# Mutating a minibinder against an ABM domain-containing protein

The target is an ABM domain-containing protein.

Target sequence: MKAIISYETPLEQAHFTAKNNEKDMFYKENTEESVEGSLKYDVLDAVGEFKGQPGYIVCNNISVTDEGRPVFENRFKNRAGLIENEPGFQAIRVLRPLSNDTYVILTMWKTEQNFKDWTESRSFENAHKKRPAQAEGQAPAQAHPHAEQQKSIFSRPSFVTTFDVLV

Starting binder: GLEELRRMLREMEKEFRKQFRLQVKIEKHFGFSNEDFEQQFMLMKQQYGQQFMLMMRVLVKSDKEFKEMWQEFEERFDEFFEEEFEKQ

Co-folded model of the target and the binder:
Amino acid sequence: MKAIISYETPLEQAHFTAKNNEKDMFYKENTEESVEGSLKYDVLDAVGEFKGQPGYIVCNNISVTDEGRPVFENRFKNRAGLIENEPGFQAIRVLRPLSNDTYVILTMWKTEQNFKDWTESRSFENAHKKRPAQAEGQAPAQAHPHAEQQKSIFSRPSFVTTFDVLV
Amino acid sequence: GLEELRRMLREMEKEFRKQFRLQVKIEKHFGFSNEDFEQQFMLMKQQYGQQFMLMMRVLVKSDKEFKEMWQEFEERFDEFFEEEFEKQ
Repeated sequence: MKAIISYETPLEQAHFTAKNNEKDMFYKENTEESVEGSLKYDVLDAVGEFKGQPGYIVCNNISVTDEGRPVFENRFKNRAGLIENEPGFQAIRVLRPLSNDTYVILTMWKTEQNFKDWTESRSFENAHKKRPAQAEGQAPAQAHPHAEQQKSIFSRPSFVTTFDVLV
Repeated sequence: GLEELRRMLREMEKEFRKQFRLQVKIEKHFGFSNEDFEQQFMLMKQQYGQQFMLMMRVLVKSDKEFKEMWQEFEERFDEFFEEEFEKQ
């Protein structure tokens, strides 16, 4: 499944629209549309549905080197918690970039407080206490060459953006 | 002046701490390791360091003051790194 994000051009029949103090965000999935200025993605993981207002969007934007992509994507094969069981959870999308180097982990929550409560949650930590070898979230090695001693898998600093869903 | 730079450095450090801790809180849920967070820390420090260096070029009038302020930048961020990765 493919998805697009636009921060400049509105998307017709978007799955959601949202805004913050700096910009608007338009999201559409299951589409092959090509919209000028939009960012295109493969959806690697998807749970839940975008139900509209009220809604709080959190995007974790993570820039990864070409060589680091397989290592980074393996993190999500081993993601610990079941975020979908958290109070107020509505949706998660893990987006592989097709036009730049920046993955997006997109989550939608009923309220900002639901998101904050999740960030303080210890549910993944409790599961890891029973299996301490995975407490740090390290994935099993994929047995391919890495330049871990020589360079980071990240190309630029990551950043978080948040948005409130519009009507 | 130096007092303005120190105030700006304190504000930069507060913003850096806030953003970095938020990333850690989110990304722990997605299988990220302490090694990933150390790499992100160093990238963020480098970015903040470049911004602070540009401010110093405008506000600092001597090489001695420049070295003093840069050392202060490094000490604050090294203290935060130890707090996040070497504290148990």

All structures and binding outcomes here are computed predictions, not measurements.

## 1. S33V

Predicted affinity after S33V drops sharply, and the binder no longer docks convincingly. Binder S33 makes no lasting target contact, so lost contacts cannot explain this. It sits in the loop between helices 1 and 2, where a branched valine may distort the turn and displace the neighboring F32 from the target.

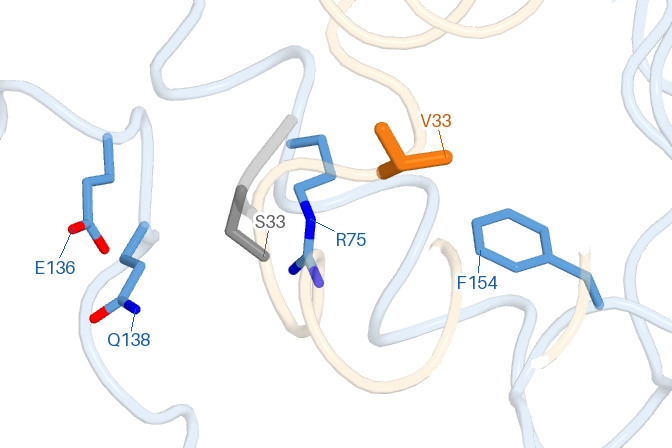
S33V overlaid on the earlier pose near target R75 and F154, with the old side chain gray, the new one orange and target residues blue. In every panel, a dashed line is a polar contact in that particular model; a bond that most other predictions lack is treated as absent in the text.

## 2. K25R+Q40M

The computed verdict on K25R+Q40M is reduced binding. On binder helix 1, K25 forms a salt bridge with target E120 that arginine fails to keep. On helix 2, Q40 hydrogen-bonds to target S158 and its backbone, whereas methionine offers only packing. The binder also shifts. Either polar loss could be responsible, and the starting design stays.

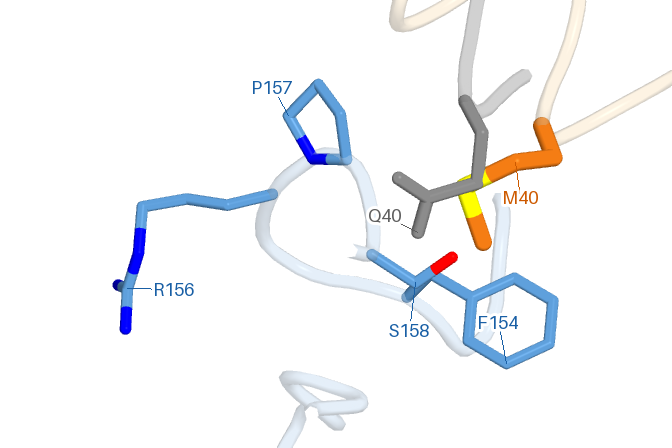
Q40M beside target F154, P157 and S158.

## 3. E27R

E27R is predicted to be unfavorable. Arginine at this helix 1 position keeps the hydrogen bond to target N60, adds one to S158 and packs against I62. However, binder F32 loses its own contact with I62, so the long side chain may be crowding a useful neighbor.

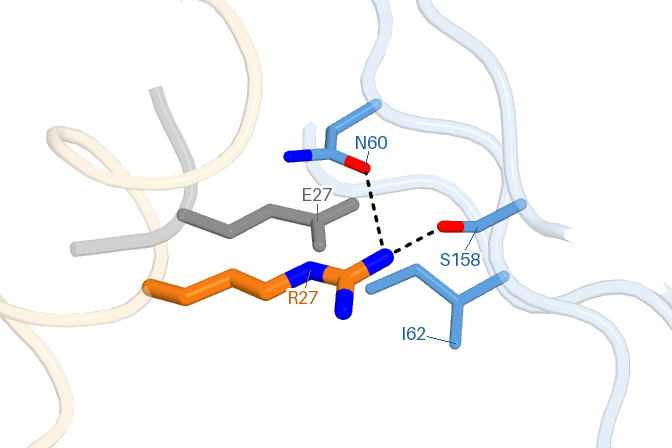
E27R with target N60, I62 and S158.

## 4. L22V

Modelled affinity falls with L22V. Valine still touches target F115 and V160, but the pose moves. Although new contacts form, binder Q23 and E27 lose their hydrogen bonds to the target's S158 backbone and N60. Leucine's extra reach probably holds helix 1 where those bonds can form.

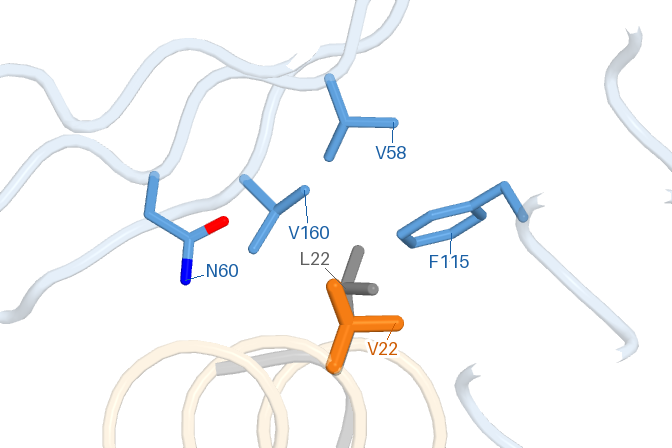
L22V near target F115 and V160, with the old binder overlaid on the new pose.

## 5. L43K+Q47R

For L43K+Q47R, the prediction is weaker binding. Both helix 2 positions still touch target P157, but lysine gives up leucine's packing against F154, and binder Q23, Q39 and Q40 lose hydrogen bonds. Positive charges plausibly suit this nonpolar patch poorly, though the two effects cannot be separated.

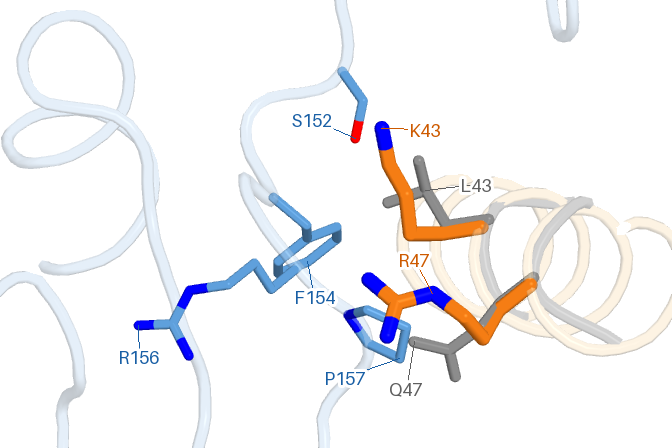
L43K+Q47R near target F154, R156 and P157, with the old binder overlaid on the new pose.

## 6. E35Q

E35Q comes out neutral in the prediction. Neither side chain makes a persistent target contact from this spot early in helix 2, so the charge seems dispensable. The starting design remains the best design so far.

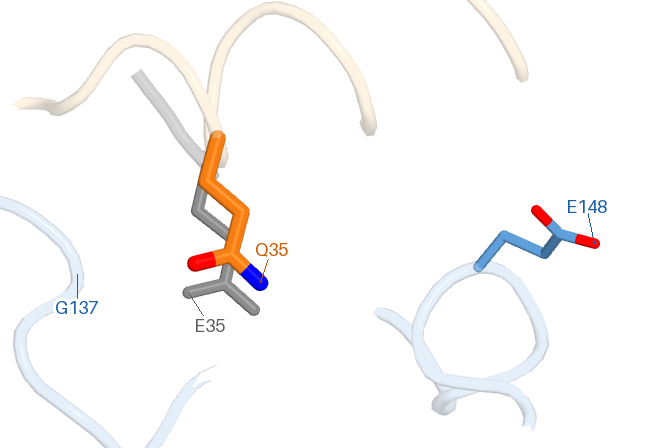
E35Q with target G137 and E148.

## 7. N34E

Expected affinity after N34E is about the same. The pose shifts, but neither asparagine nor glutamate at the start of helix 2 engages the target consistently. The added charge finds no steady partner, and the mutation is not kept.

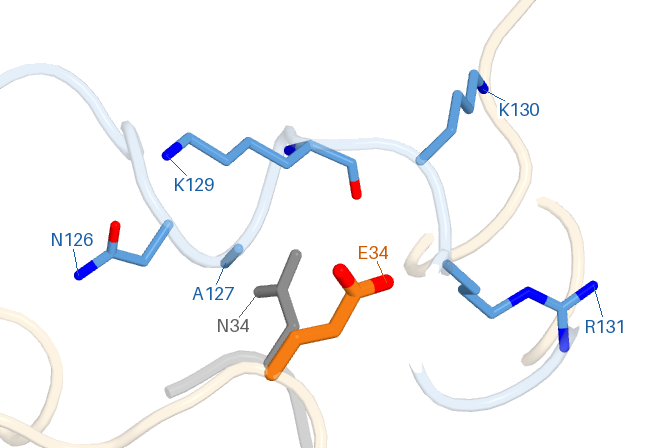
N34E near target K129, K130 and R131, with the old binder overlaid on the new pose.

## 8. D36E

The computed verdict on D36E is improved binding. Both acids, on binder helix 2, form a salt bridge with target R75 and pack against F154, so the contacts alone do not explain the gain. Glutamate's extra methylene may allow a more relaxed salt bridge, and it generally suits helices better than aspartate. This mutant becomes the best design so far.

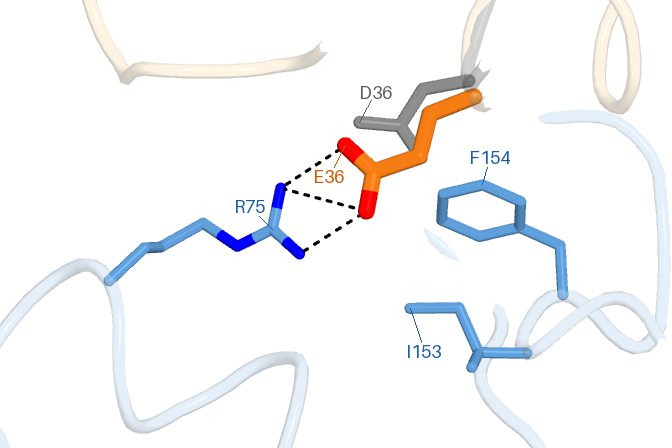
D36E with target R75, I153 and F154.

## 9. Q19A+E36K

Q19A+E36K is predicted to be strongly unfavorable, with no reliable bound arrangement. Binder Q19 only grazes target V160, whereas E36 pairs with target R75. Placing lysine opposite that arginine turns attraction into repulsion, the likelier cause, although Q19A is never tried alone.

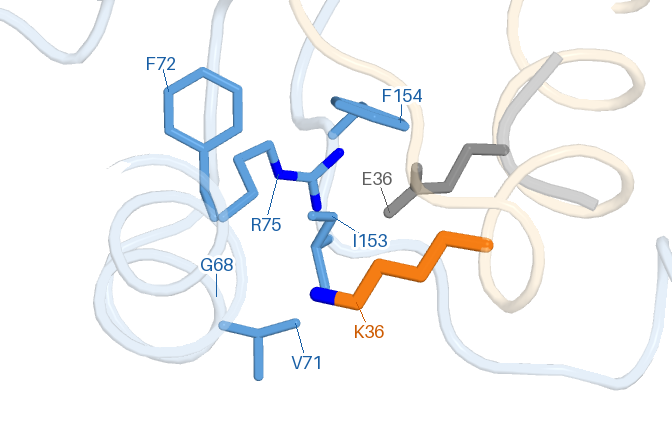
E36K overlaid on the earlier pose near target F72, R75 and F154.

## 10. Q46N

Predicted affinity after Q46N is essentially unchanged. Neither amide holds a target contact from this helix 2 position. Nearby, binder L43 loses its packing against target R156 at no evident cost. The D36E design stays.

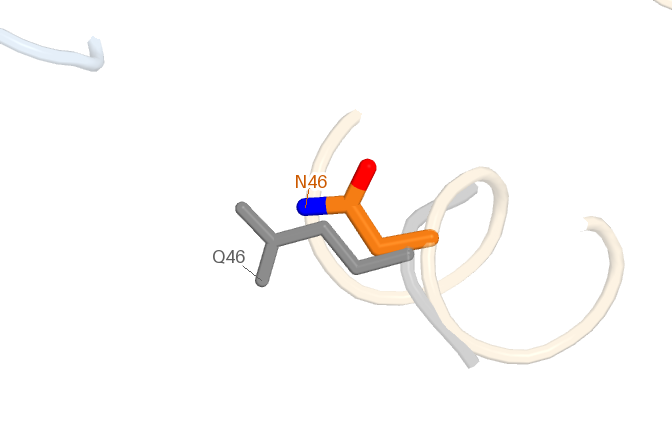
Q46N, with no target residue close enough to draw.

## 11. E35L

The modelled verdict on E35L is unchanged binding. In the current design, binder E35 just brushes target Q150, and leucine brushes A147 and Q150. Binder H29 gains a hydrogen bond to the backbone of target T119 without a clear benefit. Position 35 seems too peripheral for its chemistry to matter, and E35 stays.

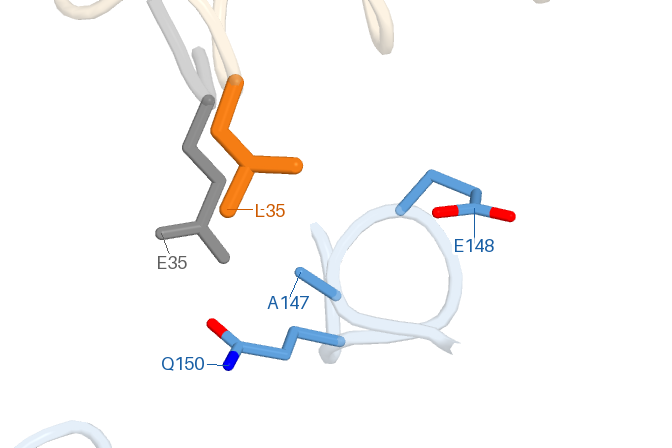
E35L with target A147, E148 and Q150.

## 12. E36M

For E36M, the computed call is unfavorable. Methionine packs against target R75 and F154 but cannot form the salt bridge, and the pose shifts. Since its length is close to glutamate's, this suggests that binder position 36 needs the negative charge as well as the reach.

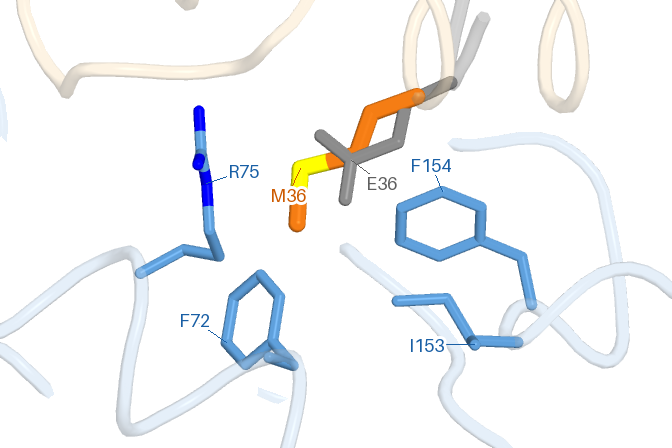
E36M with target F72, R75 and F154.

## 13. E27N+F81Y

Predicted affinity improves with E27N+F81Y. Binder N27 keeps the hydrogen bond to target N60 using a shorter, neutral side chain. On binder helix 3, F81 packs against target H144, while tyrosine makes no stable contact. Binder L22 and Q40 also lose packing against target F115 and S158, respectively.

These contacts do not account for the gain. Burying an amide may cost less than burying a charge, but neither mutation can take the credit alone. Both join D36E in the best design so far.

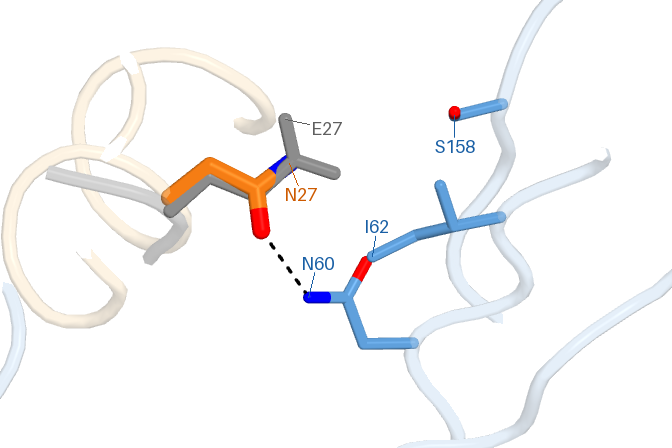
E27N with target N60, I62 and S158.

## 14. L43V

The predicted verdict on L43V is reduced binding. Valine touches the same target residues as leucine: F154, R156 and P157. Among the surrounding rearrangements, binder Q40 loses its bond to the backbone of target S158, and binder F32 trades target I62 for R75. The shorter side chain probably seats helix 2 less well, so L43 stays.

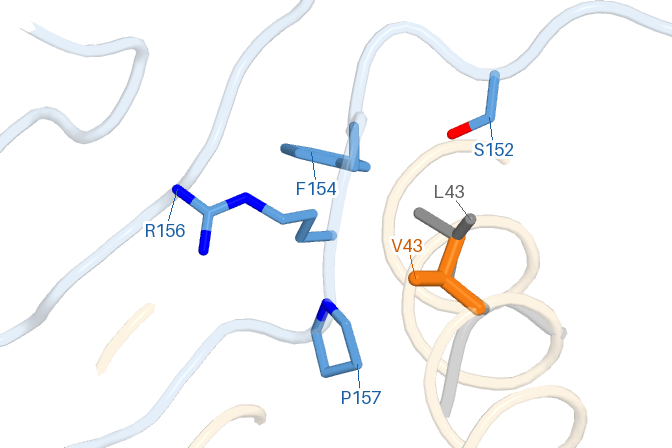
L43V near target F154, R156 and P157, with the old binder overlaid on the new pose.

## 15. M42D+L43V

M42D+L43V is also computed to be unfavorable. Binder M42 has no regular target contact, and aspartate only skims target H146. Binder V43 now misses target F154, while binder Q23 and Q40 both lose their bonds to the backbone of target S158. L43V already lowers predicted binding by itself, so M42D offers no rescue, and its own effect is uncertain.

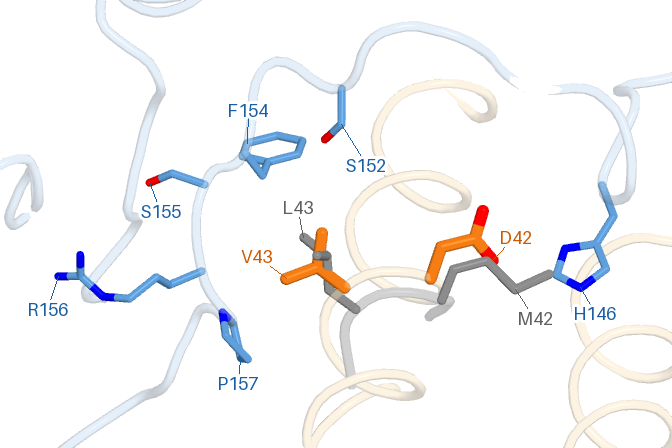
M42D+L43V with target H146, F154 and P157.

## The resulting design

The best design overall is E27N+D36E+F81Y. It has a confidently modelled interface and is predicted to bind far better than the starting design.

Final sequence: GLEELRRMLREMEKEFRKQFRLQVKINKHFGFSNEEFEQQFMLMKQQYGQQFMLMMRVLVKSDKEFKEMWQEFEERFDEFYEEEFEKQ

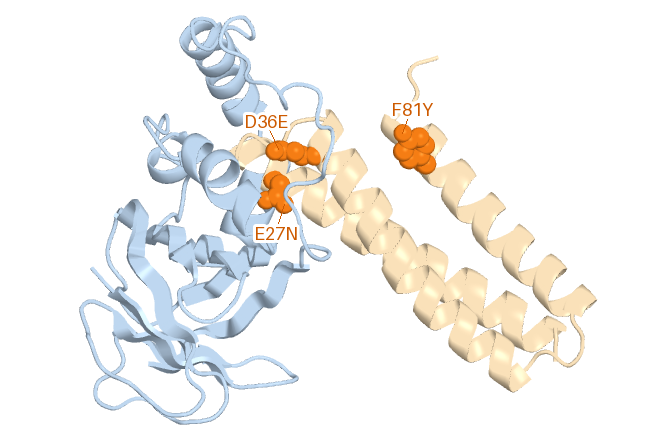
The final complex, with the target pale blue, the binder pale orange and the mutated side chains as orange spheres.

## What this target wants

The predictions favor a nonpolar core supplied by binder helix 1 and the following loop. Binder I26 meets target F115, W118 and V160, binder F30 meets target I92, I105 and W118, and binder F32 meets target I62, F72 and F154. Binder H29 also packs on target W118 and bonds to its backbone. These four positions are never mutated, so their importance rests on the structures. Leucine is preferred to valine at binder 22, against target V160, and at binder 43, against target F154, R156 and P157.

Around that core, the models favor well-placed polar groups. Binder 36 wants an acid opposite target R75, preferably glutamate. Binder 27 suits a compact hydrogen-bond partner for target N60, with asparagine tested only alongside F81Y. Binder K25, paired with target E120, and Q23 and Q40, bonded to target S158, look worth preserving.

The predictions argue against removing or reversing the charge at binder 36, arginine at 27, positive charges at 43 and 47 together, and valine in the loop at 33. Binder positions 34, 35 and 46 tolerate the substitutions tried but offer no predicted gain.